# Side-chain changes in a nanobody against a bacterial phosphatidylethanolamine-binding protein

The target is a phosphatidylethanolamine-binding protein from Pseudomonadota, and the sequence used may be one domain of it.

Target sequence: MVHRDGEPTMTFRPALMAALLLAASPAEAFELHSPDFTEKSPIPTRNVFSGFGCTGGNQSPALSWSAPPAGTRSFAITIYDPDAPTGSGWWHWVVFNLPADTRGLPAGAGDGAKPKLPAGAVQSRTDYGTPGYGGPCPPQGDEPHRYVVTVHALKVDSLSLPPEPSAAMVGFNLNAASLGKASLTARYGR

The binder is a 118-residue nanobody with three binding loops, CDR1, CDR2 and CDR3.

Starting sequence: QVQLVESGGGLVQPGGSLRLSCVDSRSDLSYNLLNWYRQAPGKERELVAALLRSFYARYADSVKGRFTISRDNAKNTVYLQMRDLKPEDTAVYYCNLQRPPTGEPDPWGQGTQVTVSS

Predicted starting complex, target first:
Amino acid sequence: MVHRDGEPTMTFRPALMAALLLAASPAEAFELHSPDFTEKSPIPTRNVFSGFGCTGGNQSPALSWSAPPAGTRSFAITIYDPDAPTGSGWWHWVVFNLPADTRGLPAGAGDGAKPKLPAGAVQSRTDYGTPGYGGPCPPQGDEPHRYVVTVHALKVDSLSLPPEPSAAMVGFNLNAASLGKASLTARYGR
Amino acid sequence: QVQLVESGGGLVQPGGSLRLSCVDSRSDLSYNLLNWYRQAPGKERELVAALLRSFYARYADSVKGRFTISRDNAKNTVYLQMRDLKPEDTAVYYCNLQRPPTGEPDPWGQGTQVTVSS
């Protein structure tokens, strides 16, 4: 009986560790769009204020947005003119408590008398002194003013604001609850 | 019946002064936008002055420094103080009150005639 004790020859081959570089897919950015308020064209007359020397249609712009931050519980929309000569700009539209499944607003949604907003949404007072959208009406002869449209993605289901909050109070509450925001800037002069 | 009544017009010499009044018979203080317009013969109606929220005033370039718009809430009256009047200021003057943001104006009243003549 012959015992064959062969020592196993272990050949260590260097394993080629191919490091798979997983390129992180770019996260889709939170984006805001409007067919009415565009970066490259003046705000149309249909969206311009009716009164105070302006003869526009005072219709709020159609808005849509995509890819809000995860955890968004509600949205707010603001339209703000930082160029108004008031020391505090001019707030043209403030709406909040838009449901988390909201992805846009139709043209005219911000009408003060007959809004087209989802249930639960609230419009607060603007610098025109009443709730609802009030369009651009910059002083005649100024350089075109900027009208910054912002959608705010909020981490709360709702905000509880008084019916006539200051712009500073609105901004503070939106910033405190913000998960992120998307903006576009349109211009108007006359 | 009549919601807005303009008064205070008349005949005045160049360089003179007038104060126009607009009384809101409804006594409705919800208005935030108060306007004075004028219409000269053969011309379109034009904005002369506007007052938003009782403190933010705008004026046509032709009247800046000469005209002042103001409001007396206790009397439900809007004023247009006109100084240094010129023949080109001759027109029928109308007041108009608006509730932004809808911007729908009230119907026009009868107006008040201002005639500046040497």
């Amino acid at each position: 009986m012959v015992h064959r004790d062969g020592e196993p020859t272990m050949t260590f081959r260097p394993a080629l560790m191919a490091a798979l570089l997983l390129a992180a897919s770019p996260a889709e950015a939170f984006e805001l769009h409007s067919p009415d308020f565009t970066e490259k064209s003046p705000i149309p007359t249909r969206n311009v204020f009716s009164g105070f020397g302006c003869t526009g249609g005072n219709q709020s712009p159609a808005l849509s947005w995509s890819a809000p931050p995860a955890g968004t519980r509600s949205f707010a929309i603001t339209i703000y003119d930082p160029d108004a000569p008031t020391g505090s700009g001019w707030w043209h539209w403030v709406v909040f408590n838009l449901p988390a499944d909201t992805r846009g607003l139709p043209a005219g949604a911000g009408d003060g008398a007959k809004p087209k907003l989802p249930a639960g949404a609230v419009q607060s007072r603007t610098d025109y002194g009443t709730p609802g959208y009030g369009g651009p009406c910059p002083p005649q002869g100024d350089e075109p003013h900027r009208y910054v449209v912002t959608v705010h993605a909020l981490k709360v289901d709702s905000l509880s604001l008084p019916p006539e909050p200051s712009a500073a109070m609105v901004g503070f509450n939106l910033n405190a609850a913000s998960l992120g925001k998307a903006s576009l800037t349109a211009r108007y002069g006359r | 019946q009549v919601q807005l009544v303009e008064s205070g017009g008349g005949l005045v010499q160049p360089g003179g002064s007038l104060r126009l009044s607009c009384v809101d018979s409804r006594s409705d203080l919800s208005y935030n936008l108060l306007n004075w317009y004028r219409q000269a013969p053969g011309k379109e109606r034009e904005l002369v002055a506007a007052l938003l929220r009782s403190f933010y005033a705008r004026y046509a370039d032709s009247v800046k420094g000469r005209f002042t718009i103001s409001r007396d809430n206790a009397k439900n009256t809007v004023y247009l103080q006109m100084r240094d009047l010129k023949p080109e200021d001759t027109a029928v003057y109308y007041c108009n009150l608006q509730r932004p943001p809808t911007g729908e104006p009230d119907p026009w009243g009868q107006g008040t005639q201002v005639t500046v003549s040497s």

The site on the target consists mostly of loops, including Phe49 to Gly53, Arg125 to Thr130 and Cys137 to Pro139, together with Trp90 from a strand. Residues are numbered sequentially along each chain, not by an antibody scheme. All structures and binding effects described here come from computation, not from measurement. Each mutant is made from the best design so far and compared with it.

## CDR3 and CDR1

P100I replaces a CDR3 proline that packs against target Phe49 and Tyr128 and forms a backbone hydrogen bond to target Thr130. Predicted binding is improved, and the mutant becomes the best design so far. Ile100 keeps the same contacts, while binder Arg53 now lies against target Tyr128. Isoleucine may suit the aromatic surface as well as proline does while freeing the backbone, although the contacts change too little to establish this.

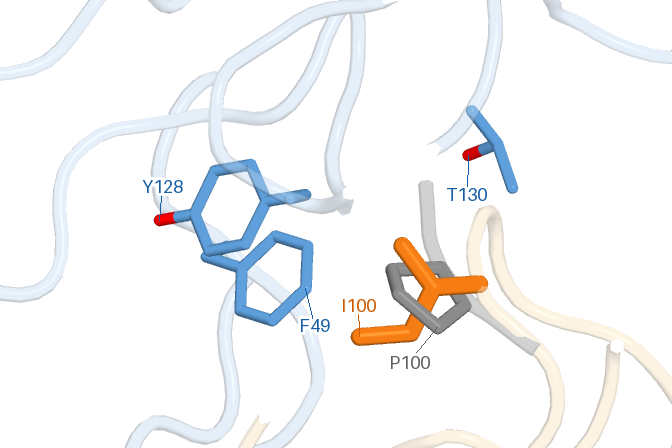
P100I beside target Phe49, Tyr128 and Thr130, with the old side chain in gray, the new one in orange and target residues in blue. In every panel, a dashed line is a polar contact in that particular model; the discussion ignores those that don't recur across predictions.

L33W alters a CDR1 leucine that rests on target Gly51 and Phe52. The mutant is strongly disfavored by the calculation and is set aside. No reliable bound arrangement emerges, possibly because the indole ring is too large for the space beside these residues.

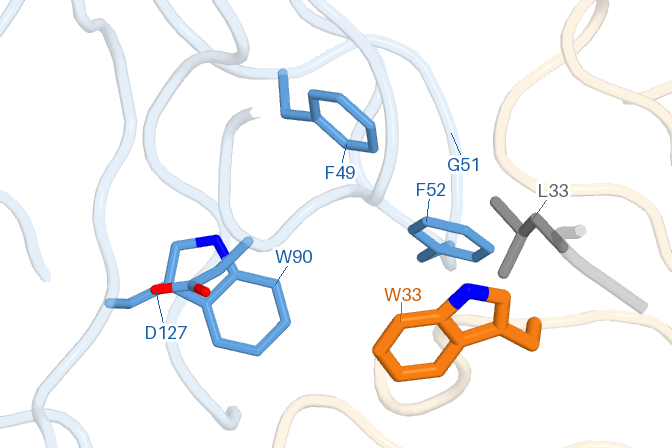
L33W with target Phe49, Gly51, Phe52, Trp90 and Asp127.

I100R/P101M changes adjacent CDR3 residues. Ile100 contacts target Phe49, Tyr128 and Thr130, whereas Pro101 only grazes target Asn58, Gly112, Thr130 and Pro131. The pair is expected to reduce affinity and is not kept. Arg100 just brushes Thr130 and Met101 finds no lasting partner, although binder Leu33 picks up target Phe49. A charged side chain may sit poorly on the aromatic surface, or the loop may need its proline; the effects cannot be separated.

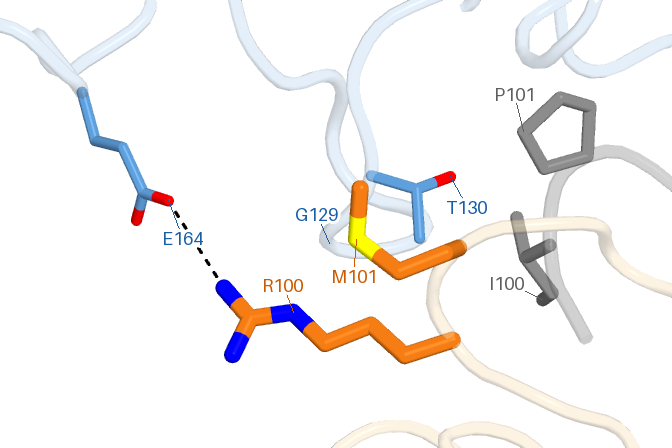
I100R/P101M with target Gly129, Thr130 and Glu164, the earlier binder superimposed on the new pose.

L33I/R99N revisits the leucine on target Gly51 and Phe52 and also replaces a CDR3 arginine that has no consistent target contact. The result is a predicted gain, and both changes are carried forward. Ile33 reaches target Phe49 as well as Gly51 and Phe52, while Asn99 stays out of contact. Binder Tyr31 settles against target Thr130, and Ile100 gives up its Phe49 and Tyr128 packing and its hydrogen bond to Thr130. Isoleucine's branched shape plausibly fits this patch, but neither change can be credited alone.

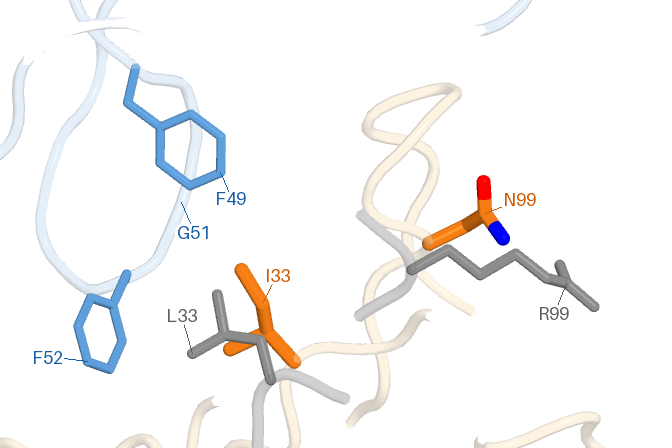
L33I/R99N with target Phe49, Gly51 and Phe52.

L34S affects the next CDR1 residue, a leucine that does not engage the target. Predicted binding is sharply reduced, so Leu34 stays. Ser34 makes no contact either, yet packing is lost between binder Tyr31 and target Thr130, binder Ile33 and target Gly51, and binder Arg53 and target Tyr128. This position usually points into a nanobody's core, so a small polar residue probably weakens the support beneath the loops.

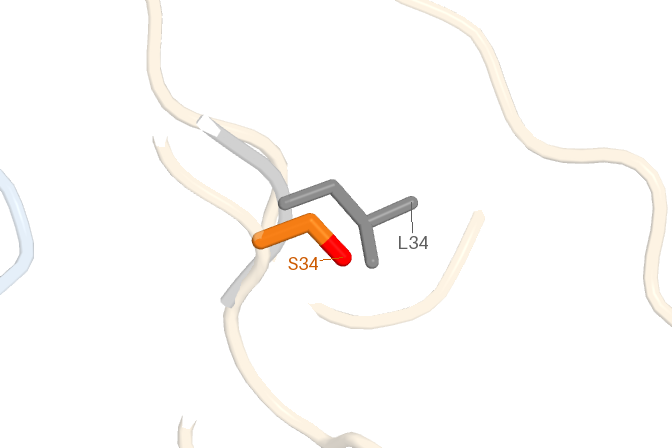
L34S, with no target residue near enough to be drawn.

P105L replaces a CDR3 proline that likewise has no stable contact with the target. The change is expected to enhance affinity and joins the best design so far. Leu105 also remains off the interface, but binder Tyr31 now packs against target Arg125 and hydrogen-bonds to it. An adjustment of the loops could be responsible, though the contacts do not show how the effect would travel.

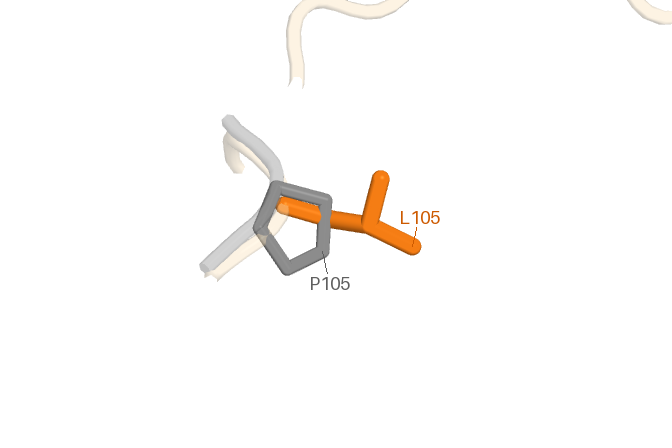
L105 from the P105L change and the proline it replaces, with no target residue in range.

## CDR2 and the aromatic patch

L52Q puts an amide in place of the CDR2 leucine that packs against target Phe52, Trp90 and Tyr128. A large predicted loss follows, and the change is dropped. The model cannot place the nanobody with confidence. Glutamine is close to leucine in size, which suggests that its polarity is a poor match for these rings.

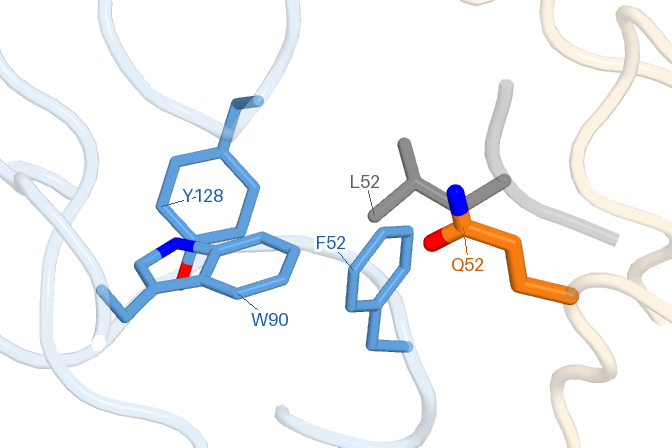
L52Q with target Phe52, Trp90 and Tyr128.

S54T/F55G changes a CDR2 serine and phenylalanine, neither of which is in sustained contact with the target. The pair is predicted to impair binding severely and is discarded. No dependable pose is found. An effect on loop shape is possible, but this mutant alone does not show which change matters.

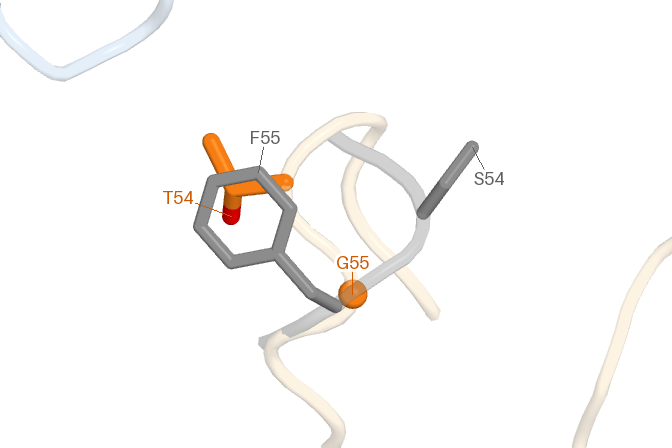
S54T/F55G superimposed on the earlier design's pose, with no target residue close enough to show.

F55G removes the same noncontacting phenylalanine ring while leaving binder Ser54 in place. The calculation strongly disfavors it, and Phe55 is retained. The bound position is again uncertain, so F55G is enough to account for the previous result. Target contacts offer no explanation; the ring may brace CDR2, or glycine may make the loop too flexible.

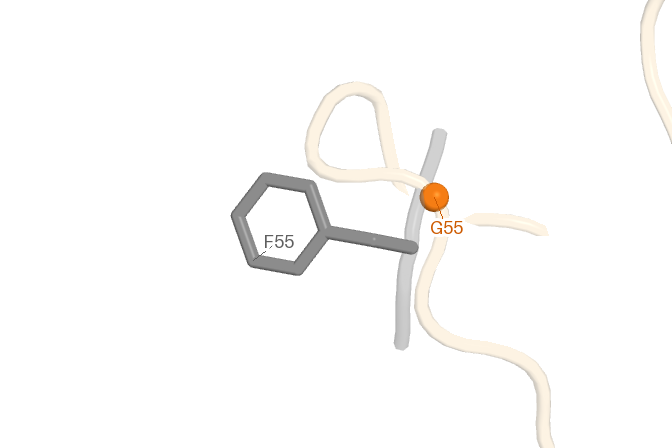
F55G superimposed on the earlier design's pose, with no target residue nearby.

L52G deletes the binder side chain that lies against target Phe52, Trp90 and Tyr128. Predicted binding falls steeply, and the mutant is rejected. It yields no convincing complex. Glycine leaves nothing to fill the space among the rings, so this result and that of L52Q both point to a need for nonpolar packing.

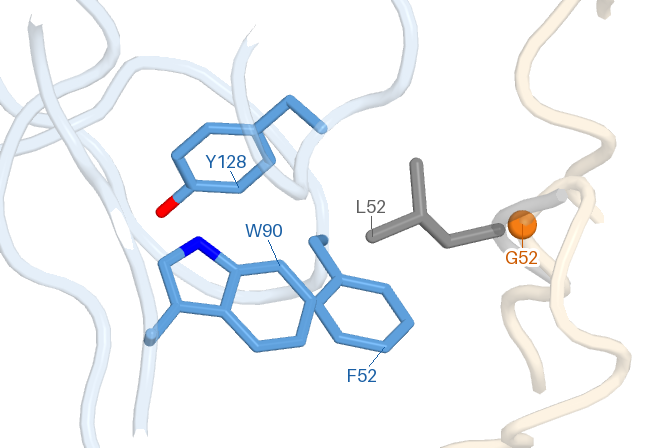
L52G on the earlier design's pose, with target Phe52, Trp90 and Tyr128.

R58V replaces a binder arginine that packs on target Phe52 and Cys137 and hydrogen-bonds to their backbones, while lying near the like charge of target Arg190. The change is expected to reduce affinity greatly and is not adopted. No well-defined pose remains. Valine is short and has no side-chain hydrogen-bond donor, and those deficits probably outweigh any relief of charge repulsion.

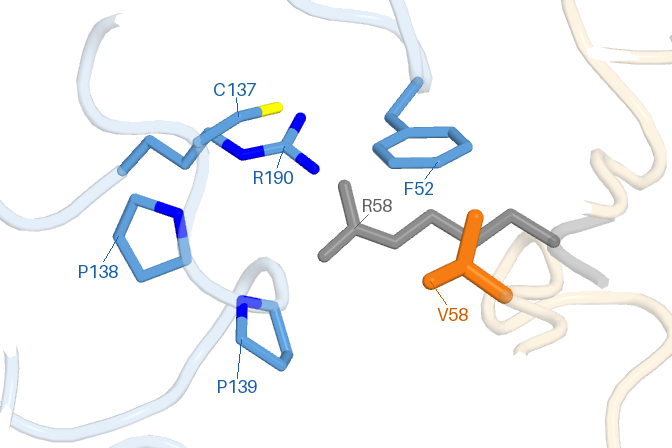
R58V with target Phe52, Cys137, Pro138, Pro139 and Arg190.

Y56T shortens a CDR2 tyrosine that packs against target Phe52 and Trp90. The outcome is a major predicted loss, leaving the best design so far as it was. The placement of the nanobody becomes unreliable. Threonine keeps a hydroxyl but lacks the ring, so aromatic surface or reach is likely what this position supplies.

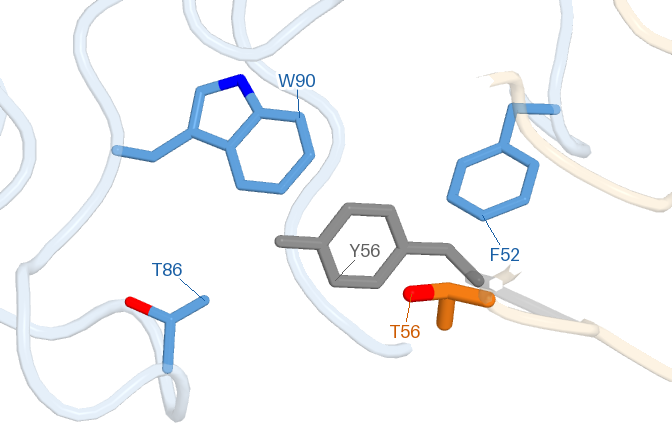
Y56T on the earlier design's pose, with target Phe52, Thr86 and Trp90.

L52F introduces an aromatic ring where binder Leu52 meets target Phe52, Trp90 and Tyr128. This mutant is heavily disfavored by the calculation and goes no further. The model settles on no trustworthy arrangement. Nonpolar character alone therefore seems insufficient, and the larger, flat side chain may not fit where leucine does.

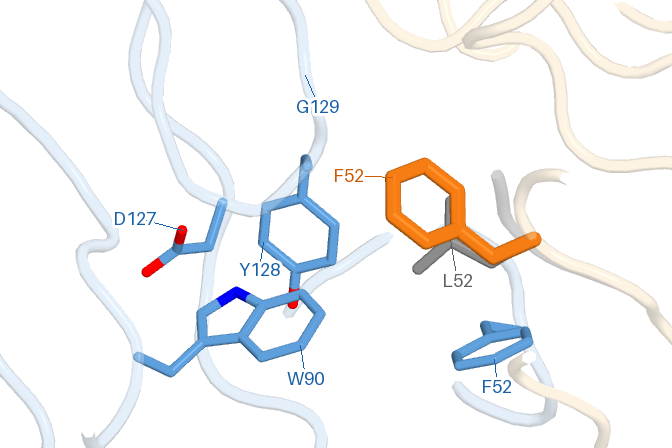
L52F with target Phe52, Trp90, Asp127, Tyr128 and Gly129.

L52Y places a hydroxyl-bearing ring at the same leucine, again facing target Phe52, Trp90 and Tyr128. Predicted binding is much reduced, and leucine remains. Here too the pose is unresolved. Together, the replacements at binder position 52 suggest a snug pocket that selects for both nonpolar character and shape.

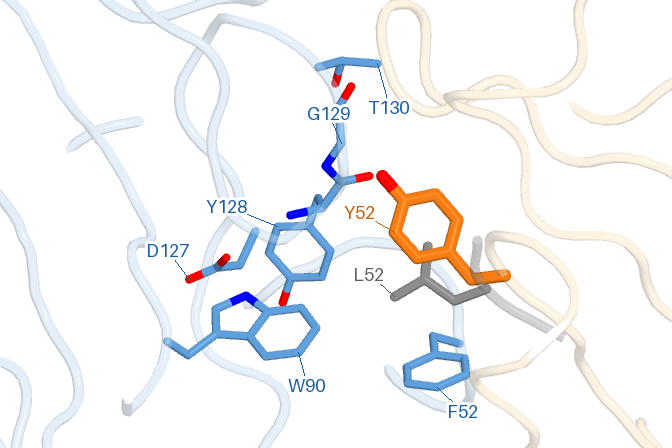
L52Y on the earlier design's pose, with target Phe52, Trp90, Asp127, Tyr128, Gly129 and Thr130.

## CDR1 and the flanks of CDR2

S30N/F55G combines a change at a CDR1 serine with removal of the CDR2 phenylalanine; neither original residue holds a contact with the target. The combination is predicted to impair binding markedly and is not carried forward. No credible pose is obtained. Because F55G behaves this way by itself, the result shows only that Asn30 does not rescue it.

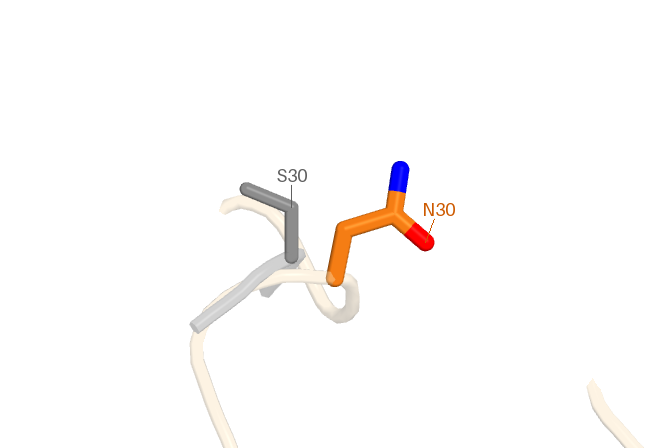
S30N from the S30N/F55G mutant on the earlier design's pose, with no target residue within reach.

R58W substitutes an indole for the binder arginine that packs on target Phe52 and Cys137 and hydrogen-bonds to both backbones. The predicted loss is large, so Arg58 is kept. Trp58 still hydrogen-bonds to the Phe52 backbone and packs on target Phe52 and Gly53, but it does not engage Cys137. Binder Leu47 gains packing on target Phe52, and binder Arg53 a hydrogen bond to the target Gly129 backbone. Meanwhile, binder Tyr31 loses target Arg125 and binder Ile33 loses target Gly51. As with valine, the likely shortfall is that the side chain cannot bridge Phe52 and Cys137.

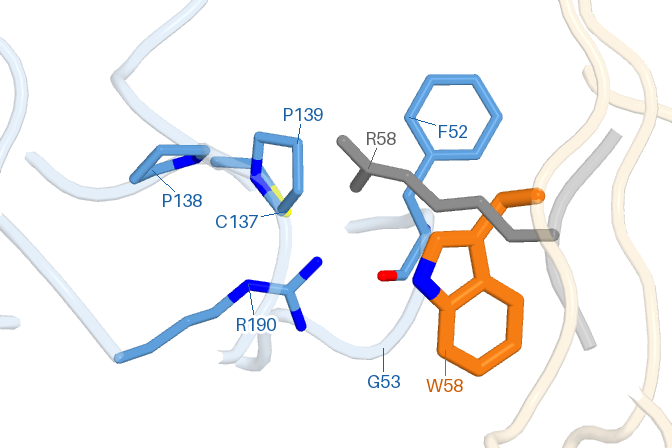
R58W with target Phe52, Gly53, Cys137, Pro138, Pro139 and Arg190.

## The interface as a whole

The best design overall carries L33I/R99N/P100I/P105L. Its predicted binding is greatly improved over the starting nanobody, although the modelled interface is only moderately confident.

Final sequence: QVQLVESGGGLVQPGGSLRLSCVDSRSDLSYNILNWYRQAPGKERELVAALLRSFYARYADSVKGRFTISRDNAKNTVYLQMRDLKPEDTAVYYCNLQNIPTGELDPWGQGTQVTVSS

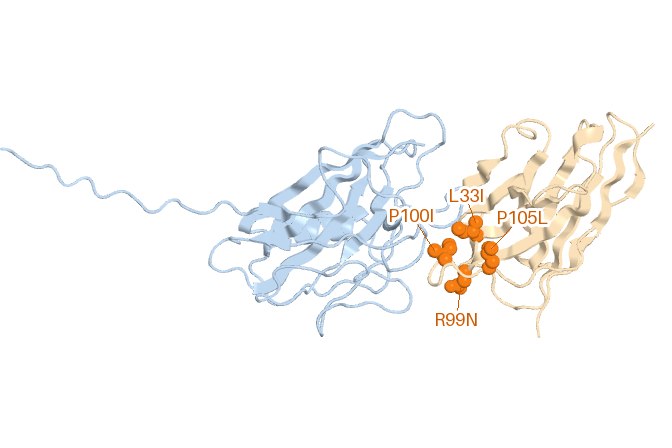
The final complex, with the target in pale blue, the binder in pale orange and side chains that differ from the start as orange spheres.

The predictions favor a binder that surrounds target Phe52 with closely fitted side chains. Binder position 33 suits a medium-sized aliphatic residue, with isoleucine covering target Phe49, Gly51 and Phe52. Position 52 favors leucine against target Phe52, Trp90 and Tyr128, and position 56 favors a ring against Phe52 and Trp90. Position 58 favors arginine, a long hydrogen-bond donor that reaches the backbones of target Phe52 and Cys137, despite nearby Arg190.

Around this center, binder Ala50 also packs on target Phe52, Tyr31 engages target Arg125 and Thr130, and Arg53 lies along target Tyr128 and Gly129. Backbone hydrogen bonds run from binder Arg53 to the target's Asp127 main chain and from binder Gln98 to its Ser50 main chain. These binder positions are untested, so their requirements are less certain. In CDR3, the favored design has nonpolar Ile100 and Pro101 against target Thr130, and Leu105 away from the target.

The calculations argue against tryptophan at binder position 33; polar, aromatic or absent side chains at 52; threonine at 56; valine or tryptophan at 58; and the I100R/P101M pair. They also favor preserving binder Leu34 and Phe55, which make no persistent target contact but may hold the binding loops in shape.